# Nanobody design review: a DnaA N-terminal domain-containing protein

The target is a DnaA N-terminal domain-containing protein from Actinomycetota, possibly a single domain of it.

Target sequence: MELQEIRNRWNEVLDAVLEVDRVSWLSFFDARLAEFDGTVLTLDFSDARKLSSSHEFSQVRINQHQILTQAIYKVFNIEVRIAEQ

Starting nanobody: QVQLVESGGGSVQPGGSLRLSCVVSGYSISNSFVGWFRQVPGKGLEWVSGIRTSTGKTYYADSVKGRFTISQDNAKNTVYLQMNSLKPEDTAMYYCAALLSDERIRDVRAYWGKGTQVTVSS

Here is the predicted structure of the unmutated complex.
């Protein structure tokens, strides 16, 4: 599985997150997919929009990584870990 | 260049209606997620509504269900928010955002408009 394959269907992952938890969806929808090494998917929040760039959301995002990894499993049938840079 | 422009804001009395437009240029919205968000000064950003343009599935915050309707017109590359039965607590700056896939860079990004003000007061 290559990073670009994940990017091509990332909207399906985000839709799966939204169906489960709106707060989790809000935490991830503005992320850029930076890297994937076959096991760890690295998200980049440095291009956060002017409206919701608060770093107090970082702890909420970490607590919600399981929701995201489950959505990725639903779409791609792969297990990944999430890293943030 | 992708650009989102909101319009249709203004001042209305409680119980009034407004229709917001989000016009997207530089990219087709036909397979996107487009959402409306709002912000009151001194408070965080609140999600209001969204639409998956490929399926037409719509989503609403509980605070606006039954009063607001999101819709799309793909021929005009535009998403609308019809706001009925407006209340003073709906007063905010309203923003649209779109999750667009850019095949040239092969990435998915959120793009934001600059906002349109809605004021509901007697």
């Amino acid at each position: 599985m290559e990073l670009q394959e994940i990017r091509n269907r990332w909207n399906e992952v985000l839709d799966a997150v939204l169906e489960v938890d709106r707060v989790s969806w809000l935490s991830f929808f503005d992320a850029r997919l930076a890297e994937f090494d076959g096991t760890v998917l690295t998200l980049d929040f440095s291009d956060a929009r002017k409206l919701s760039s608060s770093h107090e959301f970082s702890q909420v995002r970490i607590n919600q990584h399981q929701i995201l990894t489950q959505a990725i499993y639903k779409v791609f049938n792969i297990e990944v870990r999430i890293a943030e840079q | 260049q992708v650009q989102l422009v909101e319009s249709g804001g203004g001042s209305v009395q409680p119980g009034g209606s407004l229709r917001l437009s989000c016009v997207v240029s530089g990219y087709s919205i036909s397979n996107s997620f487009v959402g409306w968000f709002r912000q009151v000064p001194g408070k965080g950003l609140e999600w209001v509504s969204g639409i998956r343009t490929s399926t037409g599935k719509t989503y609403y915050a509980d605070s606006v269900k039954g009063r607001f309707t999101i819709s799309q017109d793909n021929a005009k590359n535009t998403v609308y928010l019809q706001m009925n039965s407006l209340k003073p607590e709906d007063t905010a700056m309203y923003y649209c955002a779109a999750l667009l896939s850019d095949e040239r860079i092969r990435d998915v990004r959120a793009y934001w408009g600059k906002g349109t003000q809605v004021t509901v007061s007697s």

Every structure and binding outcome here comes from prediction, and nothing has been measured.

## K57->E

In the starting nanobody, the first template, K57 of CDR2 forms a salt bridge with target E19. Changing it to glutamate weakens the modelled interaction, and the binder cannot be placed reliably. Repulsion between the two acids is a likely cause.

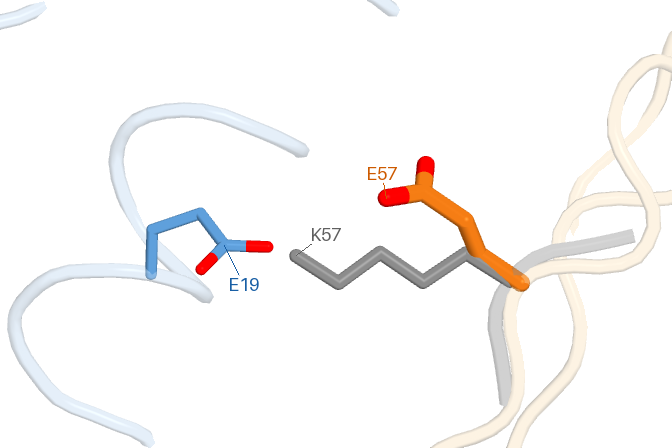
K57->E near target E19, overlaid on the template's pose, with the old side chain gray, the new one orange and the target residue blue. Only one of the repeated predictions is pictured each time, with dashes for its possible hydrogen bonds; the discussion ignores those that don't recur across predictions.

## Y59->E

Y59 in CDR2 rests against target L18 and hydrogen-bonds to target E19. With glutamate here, the predicted effect is negative. The pose is uncertain, but an acid probably suits neither the leucine nor the acid beside it.

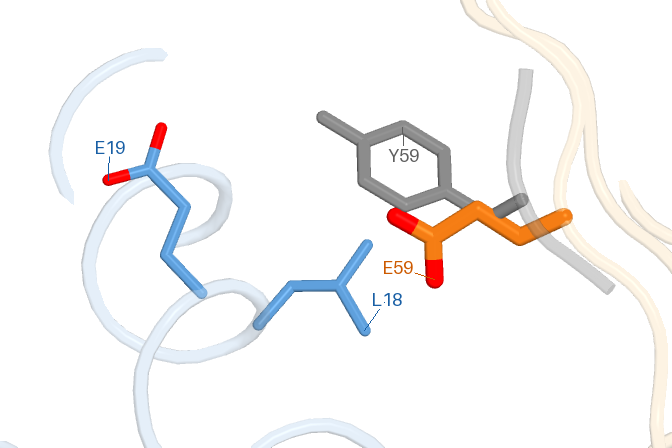
Y59->E beside target L18 and E19.

## Y59->I, D107->N and R109->T

This design changes Y59 along with two CDR3 residues: D107, salt-bridged to target R7 and R32, and R109, salt-bridged to target D47. The modelled interaction gets weaker, and no dependable pose emerges. Neutralizing the bridging charges may be responsible, though no change is isolated.

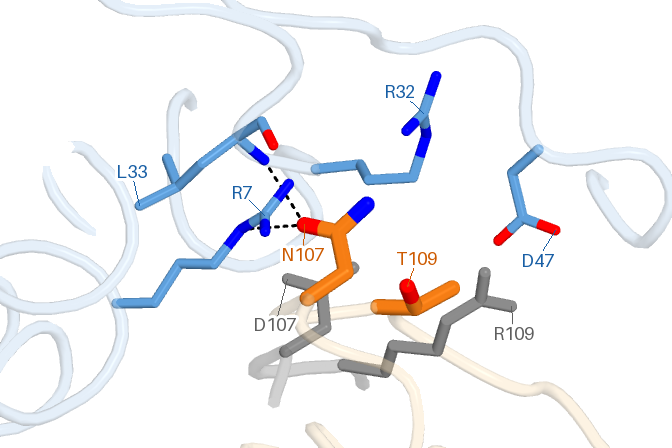
D107->N and R109->T with target R7, R32, L33 and D47.

## R109->Y

Binder R109, the partner of target D47, now changes alone, to tyrosine. The predicted effect is negative. New contacts cannot be assigned, but a neutral ring presumably fails to replace the positive charge.

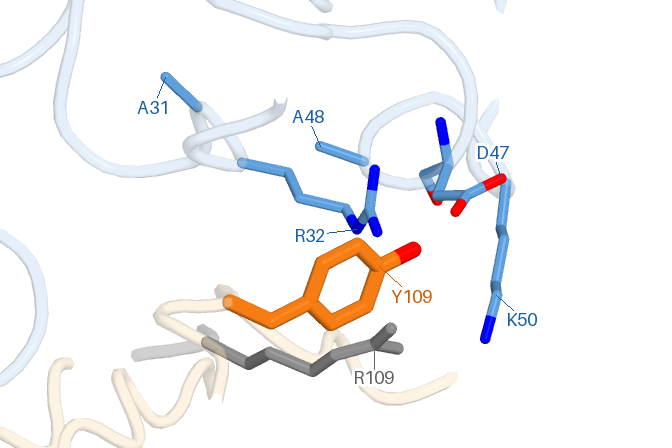
R109->Y among target A31, R32, D47, A48 and K50.

## R109->L

Leucine replaces the same arginine opposite target D47. The modelled interaction weakens, leaving the pose unsettled and the starting template in place. Aromatic and aliphatic replacements both fall short, suggesting that charge matters here.

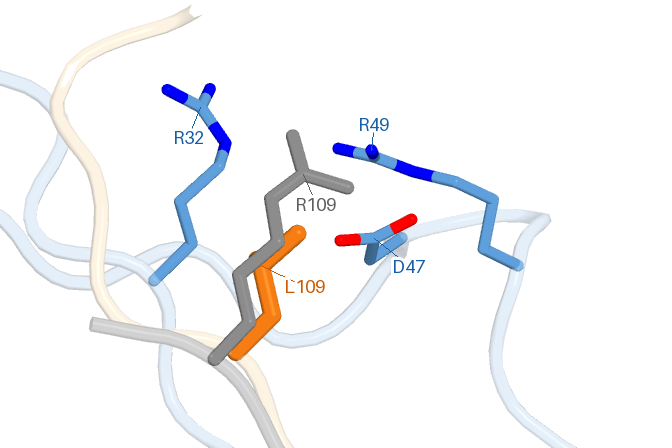
R109->L with target R32, D47 and R49.

## K57->R, L99->P and R109->K

Binder K57 and R109 pair with target E19 and D47, while L99 in CDR3 lies against target F29. Together the changes strengthen the modelled interaction, and this design becomes the template.

R57 keeps the bridge to target E19. P99 contacts target L14 and makes a backbone hydrogen bond to target N11. K109 only grazes target A31 and R32, so the D47 bridge appears dispensable, and framework W112 loses contact with target L51. Proline restricts the backbone and may hold CDR3 in a suitable shape, but its contribution cannot be separated from the others.

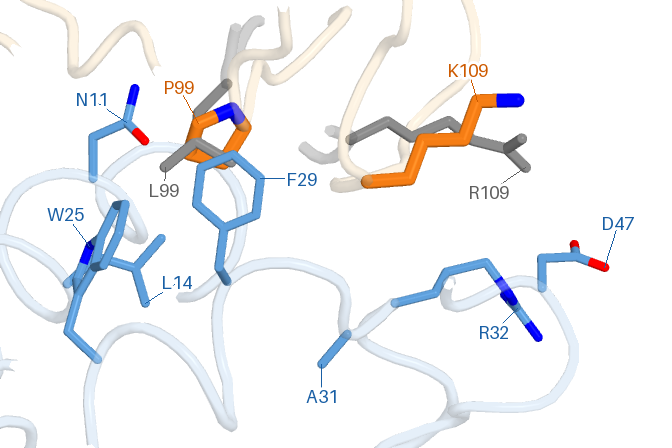
L99->P and R109->K with target N11, L14, W25, F29, A31, R32 and D47.

## P99->F

Phenylalanine replaces binder P99, which meets target N11 and L14. The modelled interaction becomes much weaker, with no reliable placement. Hydrophobicity alone seems insufficient: the large ring may crowd the target's helices, or the loop may need proline's constraint.

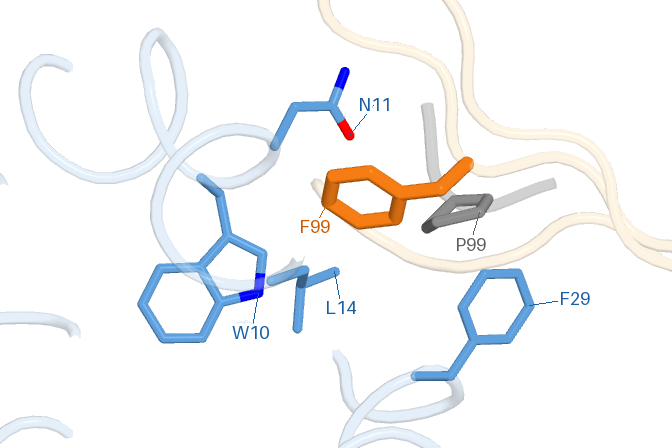
P99->F with target W10, N11, L14 and F29.

## P99->E, R106->G and D107->E

In CDR3, P99 meets target N11 and L14, R106 touches target Q4 and has a backbone hydrogen bond to target R7, and D107 bridges to target R32. The predicted effect of changing all three is strongly negative. The binding geometry is unresolved. A charge near hydrophobic target L14 and a more flexible loop are both plausible causes.

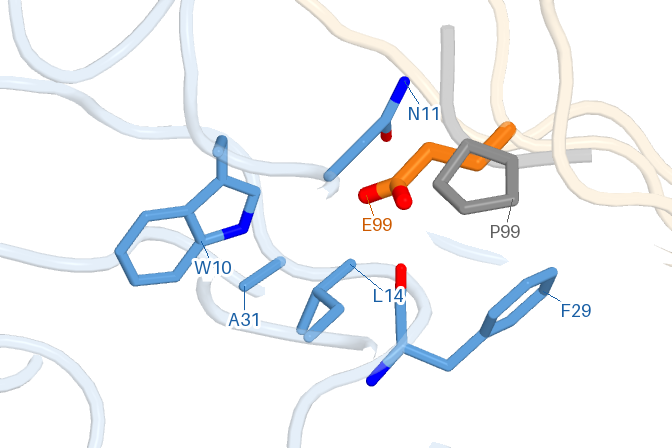
P99->E with target W10, N11, L14, F29 and A31.

## S32->A, Y59->L and D107->E

Binder S32 in CDR1 has no consistent target contact, Y59 lies on target L18, and D107 pairs with target R32. The predicted effect is positive, and all three changes enter the template.

A32 brushes target N11, L59 still covers target L18, and E107 retains the bridge. Binder K109 now rests on target R32, while R106 sits near the like charge of target R7. Binder F33 loses target L18, and P99 its hydrogen bond to target N11. Glutamate's longer reach or leucine's fit may help, but these mixed contacts single out neither.

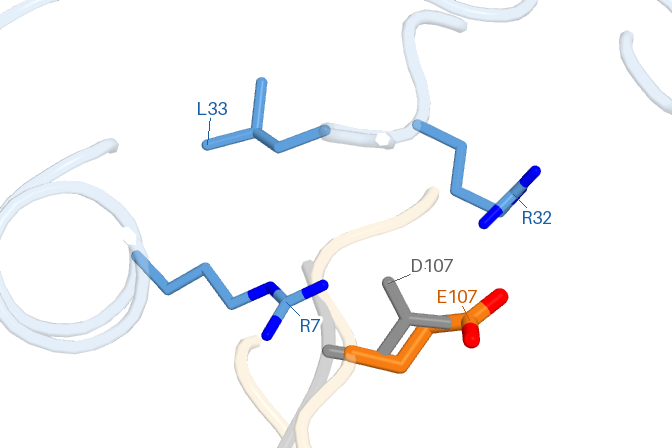
D107->E with target R7, R32 and L33.

## F33->L

F33 in CDR1 sits against target W25 and F29. Leucine here makes the modelled interaction much weaker. It keeps W25 but loses F29, although framework F37 and W112 gain contacts with target L26 and F29, respectively. A broad aromatic ring probably fills this patch better than a branched chain.

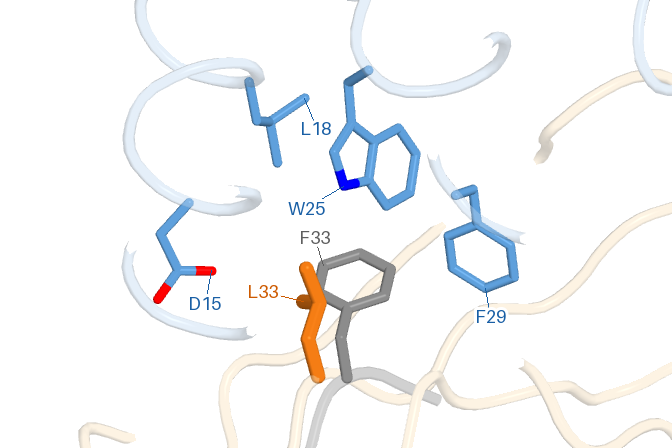
F33->L with target D15, L18, W25 and F29.

## R106->K

Binder R106 touches target Q4 and has a backbone hydrogen bond to target R7, whose positive charge is close by. Lysine has a negative predicted effect. The backbone bond survives and the close charge pairing disappears, but so does the Q4 contact. Arginine's larger end group may be worth its electrostatic cost.

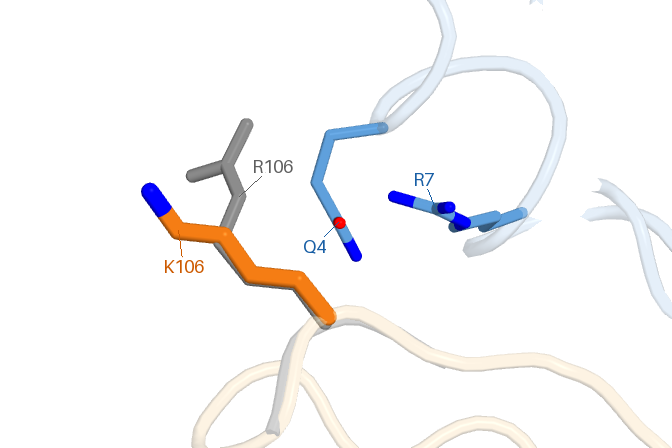
R106->K beside target Q4 and R7.

## L59->R

Binder L59, in contact with target L18, becomes arginine. The modelled interaction weakens sharply, and the pose is lost to uncertainty. Despite nearby target E19, this position seems to prefer a nonpolar surface, consistent with the earlier glutamate result.

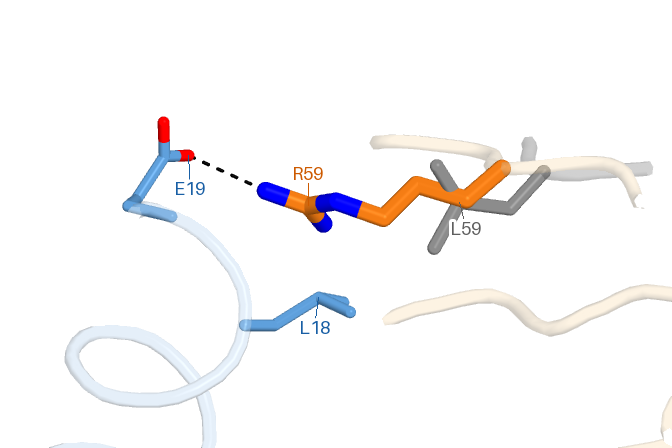
L59->R beside target L18 and E19.

## F33->L, A97->V and E103->S

Binder F33 contacts target W25 and F29. In CDR3, A97 also meets target F29, and E103 skims target Q4 and N8. This combination has a strongly negative predicted effect.

Binder L33 touches target L18 and W25, V97 stays on target F29, S103 has no lasting contact, and K109 leaves target R32. Since F33->L alone is similarly costly, losing the ring could explain the result.

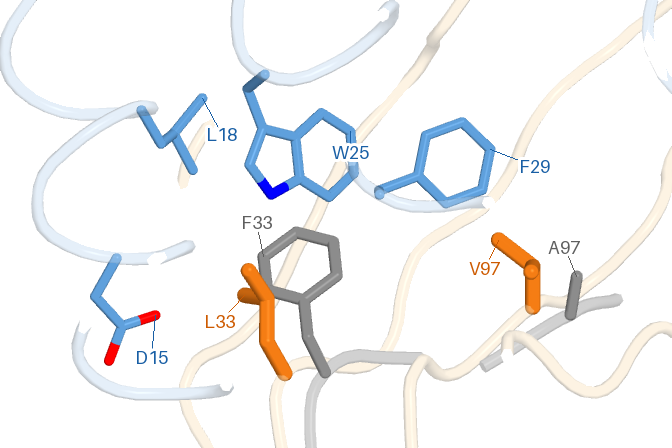
F33->L and A97->V with target D15, L18, W25 and F29.

## R52->S, P99->D and R106->L

R52 in CDR2 forms a salt bridge with target D15, P99 lies against target L14 and F29, and R106 meets target Q4 and R7. The modelled interaction gets much weaker, without a trustworthy pose. Removing the bridge, putting an acid on a hydrophobic patch and replacing R106 could each contribute.

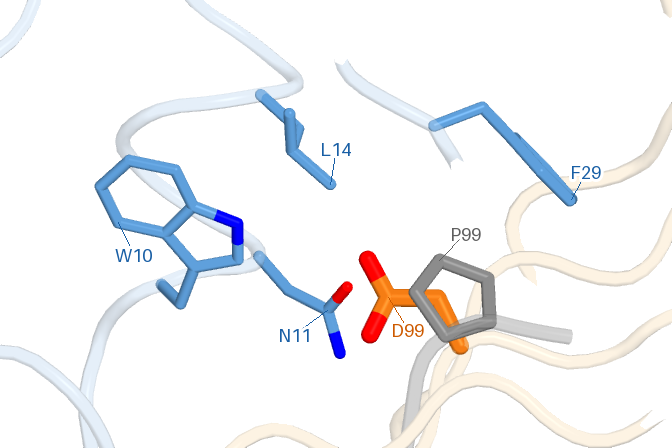
P99->D overlaid on the template's pose, with target W10, N11, L14 and F29.

## L100->I

L100 in CDR3 makes no persistent contact with the target. With isoleucine the modelled interaction gets stronger, and this design becomes the template.

I100 likewise has no regular partner. Binder N31 gains a backbone hydrogen bond to target N11, binder S101 loses its bond to the backbone of target R7, and framework K65 approaches the like charge of target R22. Beta branching may adjust the loop, but the contacts do not clearly explain the gain.

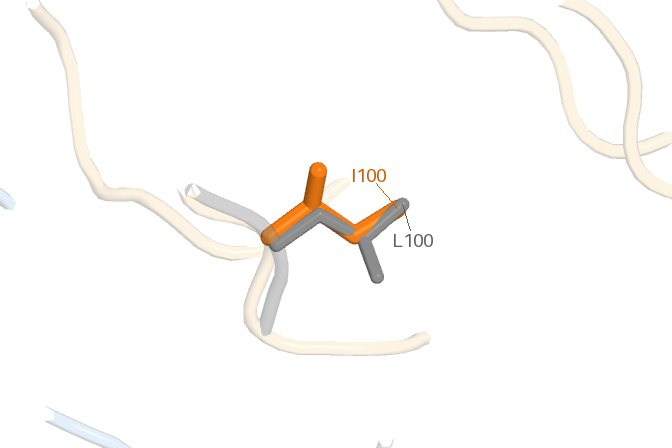
L100->I, with no target residue close enough to draw.

## S28->T

S28 in CDR1, also without a stable target contact, becomes threonine. The predicted effect is neutral, and the template keeps serine. T28 gains no contact either. Binder N31 loses its hydrogen bond to target N11, suggesting that this bond contributes little.

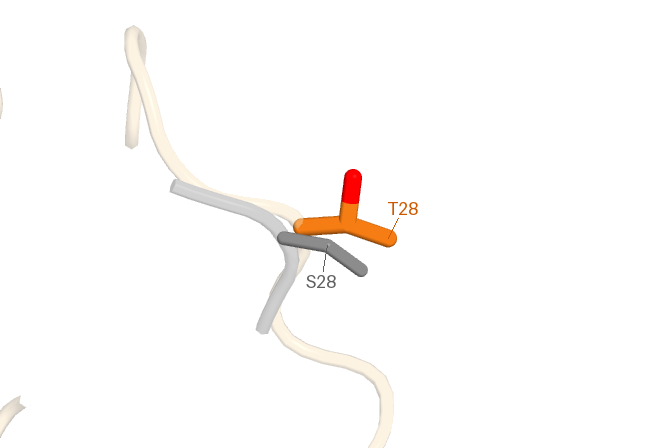
S28->T, with no target residue within drawing range.

## G56->S, R106->G and K109->R

G56 in CDR2 has no regular partner, R106 meets target Q4 and R7, and K109 leans on target R32. The changes leave the modelled interaction weaker.

S56 adds no contact, and R109 stays on target R32. G106 preserves the backbone bond to target R7 but loses target Q4. That loss echoes R106->K and may be the cause, though it is not isolated here.

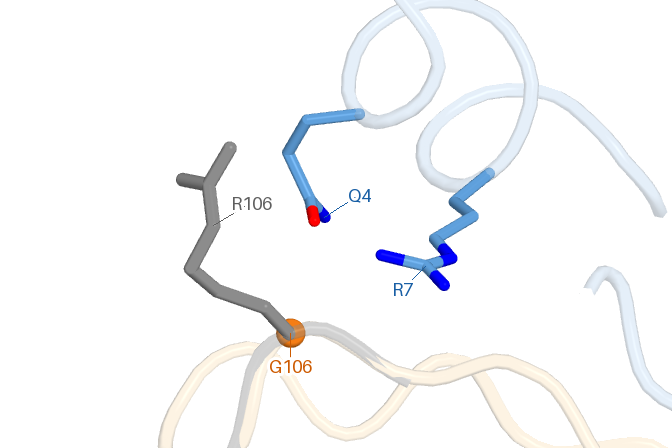
R106->G beside target Q4 and R7.

## S32->A, K57->R, Y59->L, L99->P, L100->I, D107->E and R109->K

The best design is the template reached with L100->I, carrying these seven changes. Its modelled interaction is much stronger than the starting nanobody's, and its interface is predicted with moderate confidence.

Final nanobody: QVQLVESGGGSVQPGGSLRLSCVVSGYSISNAFVGWFRQVPGKGLEWVSGIRTSTGRTLYADSVKGRFTISQDNAKNTVYLQMNSLKPEDTAMYYCAAPISDERIREVKAYWGKGTQVTVSS

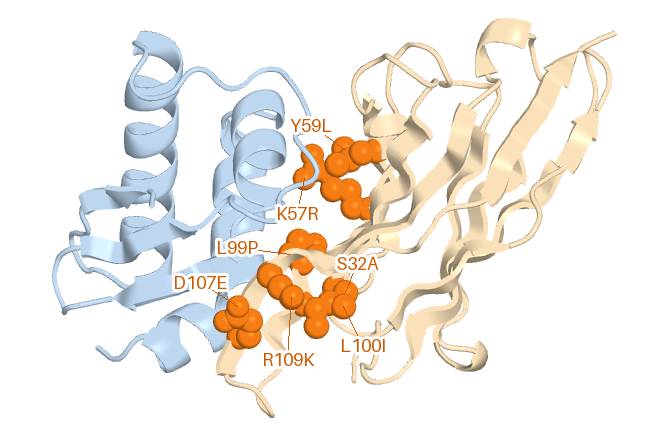
The final complex, with the target pale blue, the binder pale orange and the changed side chains as orange spheres.

## What this target wants

The predictions favor hydrophobic cover for target L14, L18, W25 and F29: an aromatic ring at binder position 33, leucine at 59 and proline at 99. Isoleucine at 100 appears to help indirectly. Binder F37, L45, W47 and W112 extend the interface across target R22, L26, D30, R49 and L51, while binder V108 contacts target W10 and pairs backbones with target L33. Alternatives at those five positions are untested.

Around this surface, the favored design pairs binder R52 with target D15 and binder E107 with target R7 and R32, and keeps R106 against target Q4. Positive side chains also appear preferable at binder 57 and 109, although neither forms a salt bridge in the final model.

The predictions argue against either charge at binder 59, an acid at 57, leucine at 33, phenylalanine at 99, lysine at 106 and uncharged residues at 109. Acids at 99 and glycine at 106 also look unfavorable, but that evidence comes only from combined changes.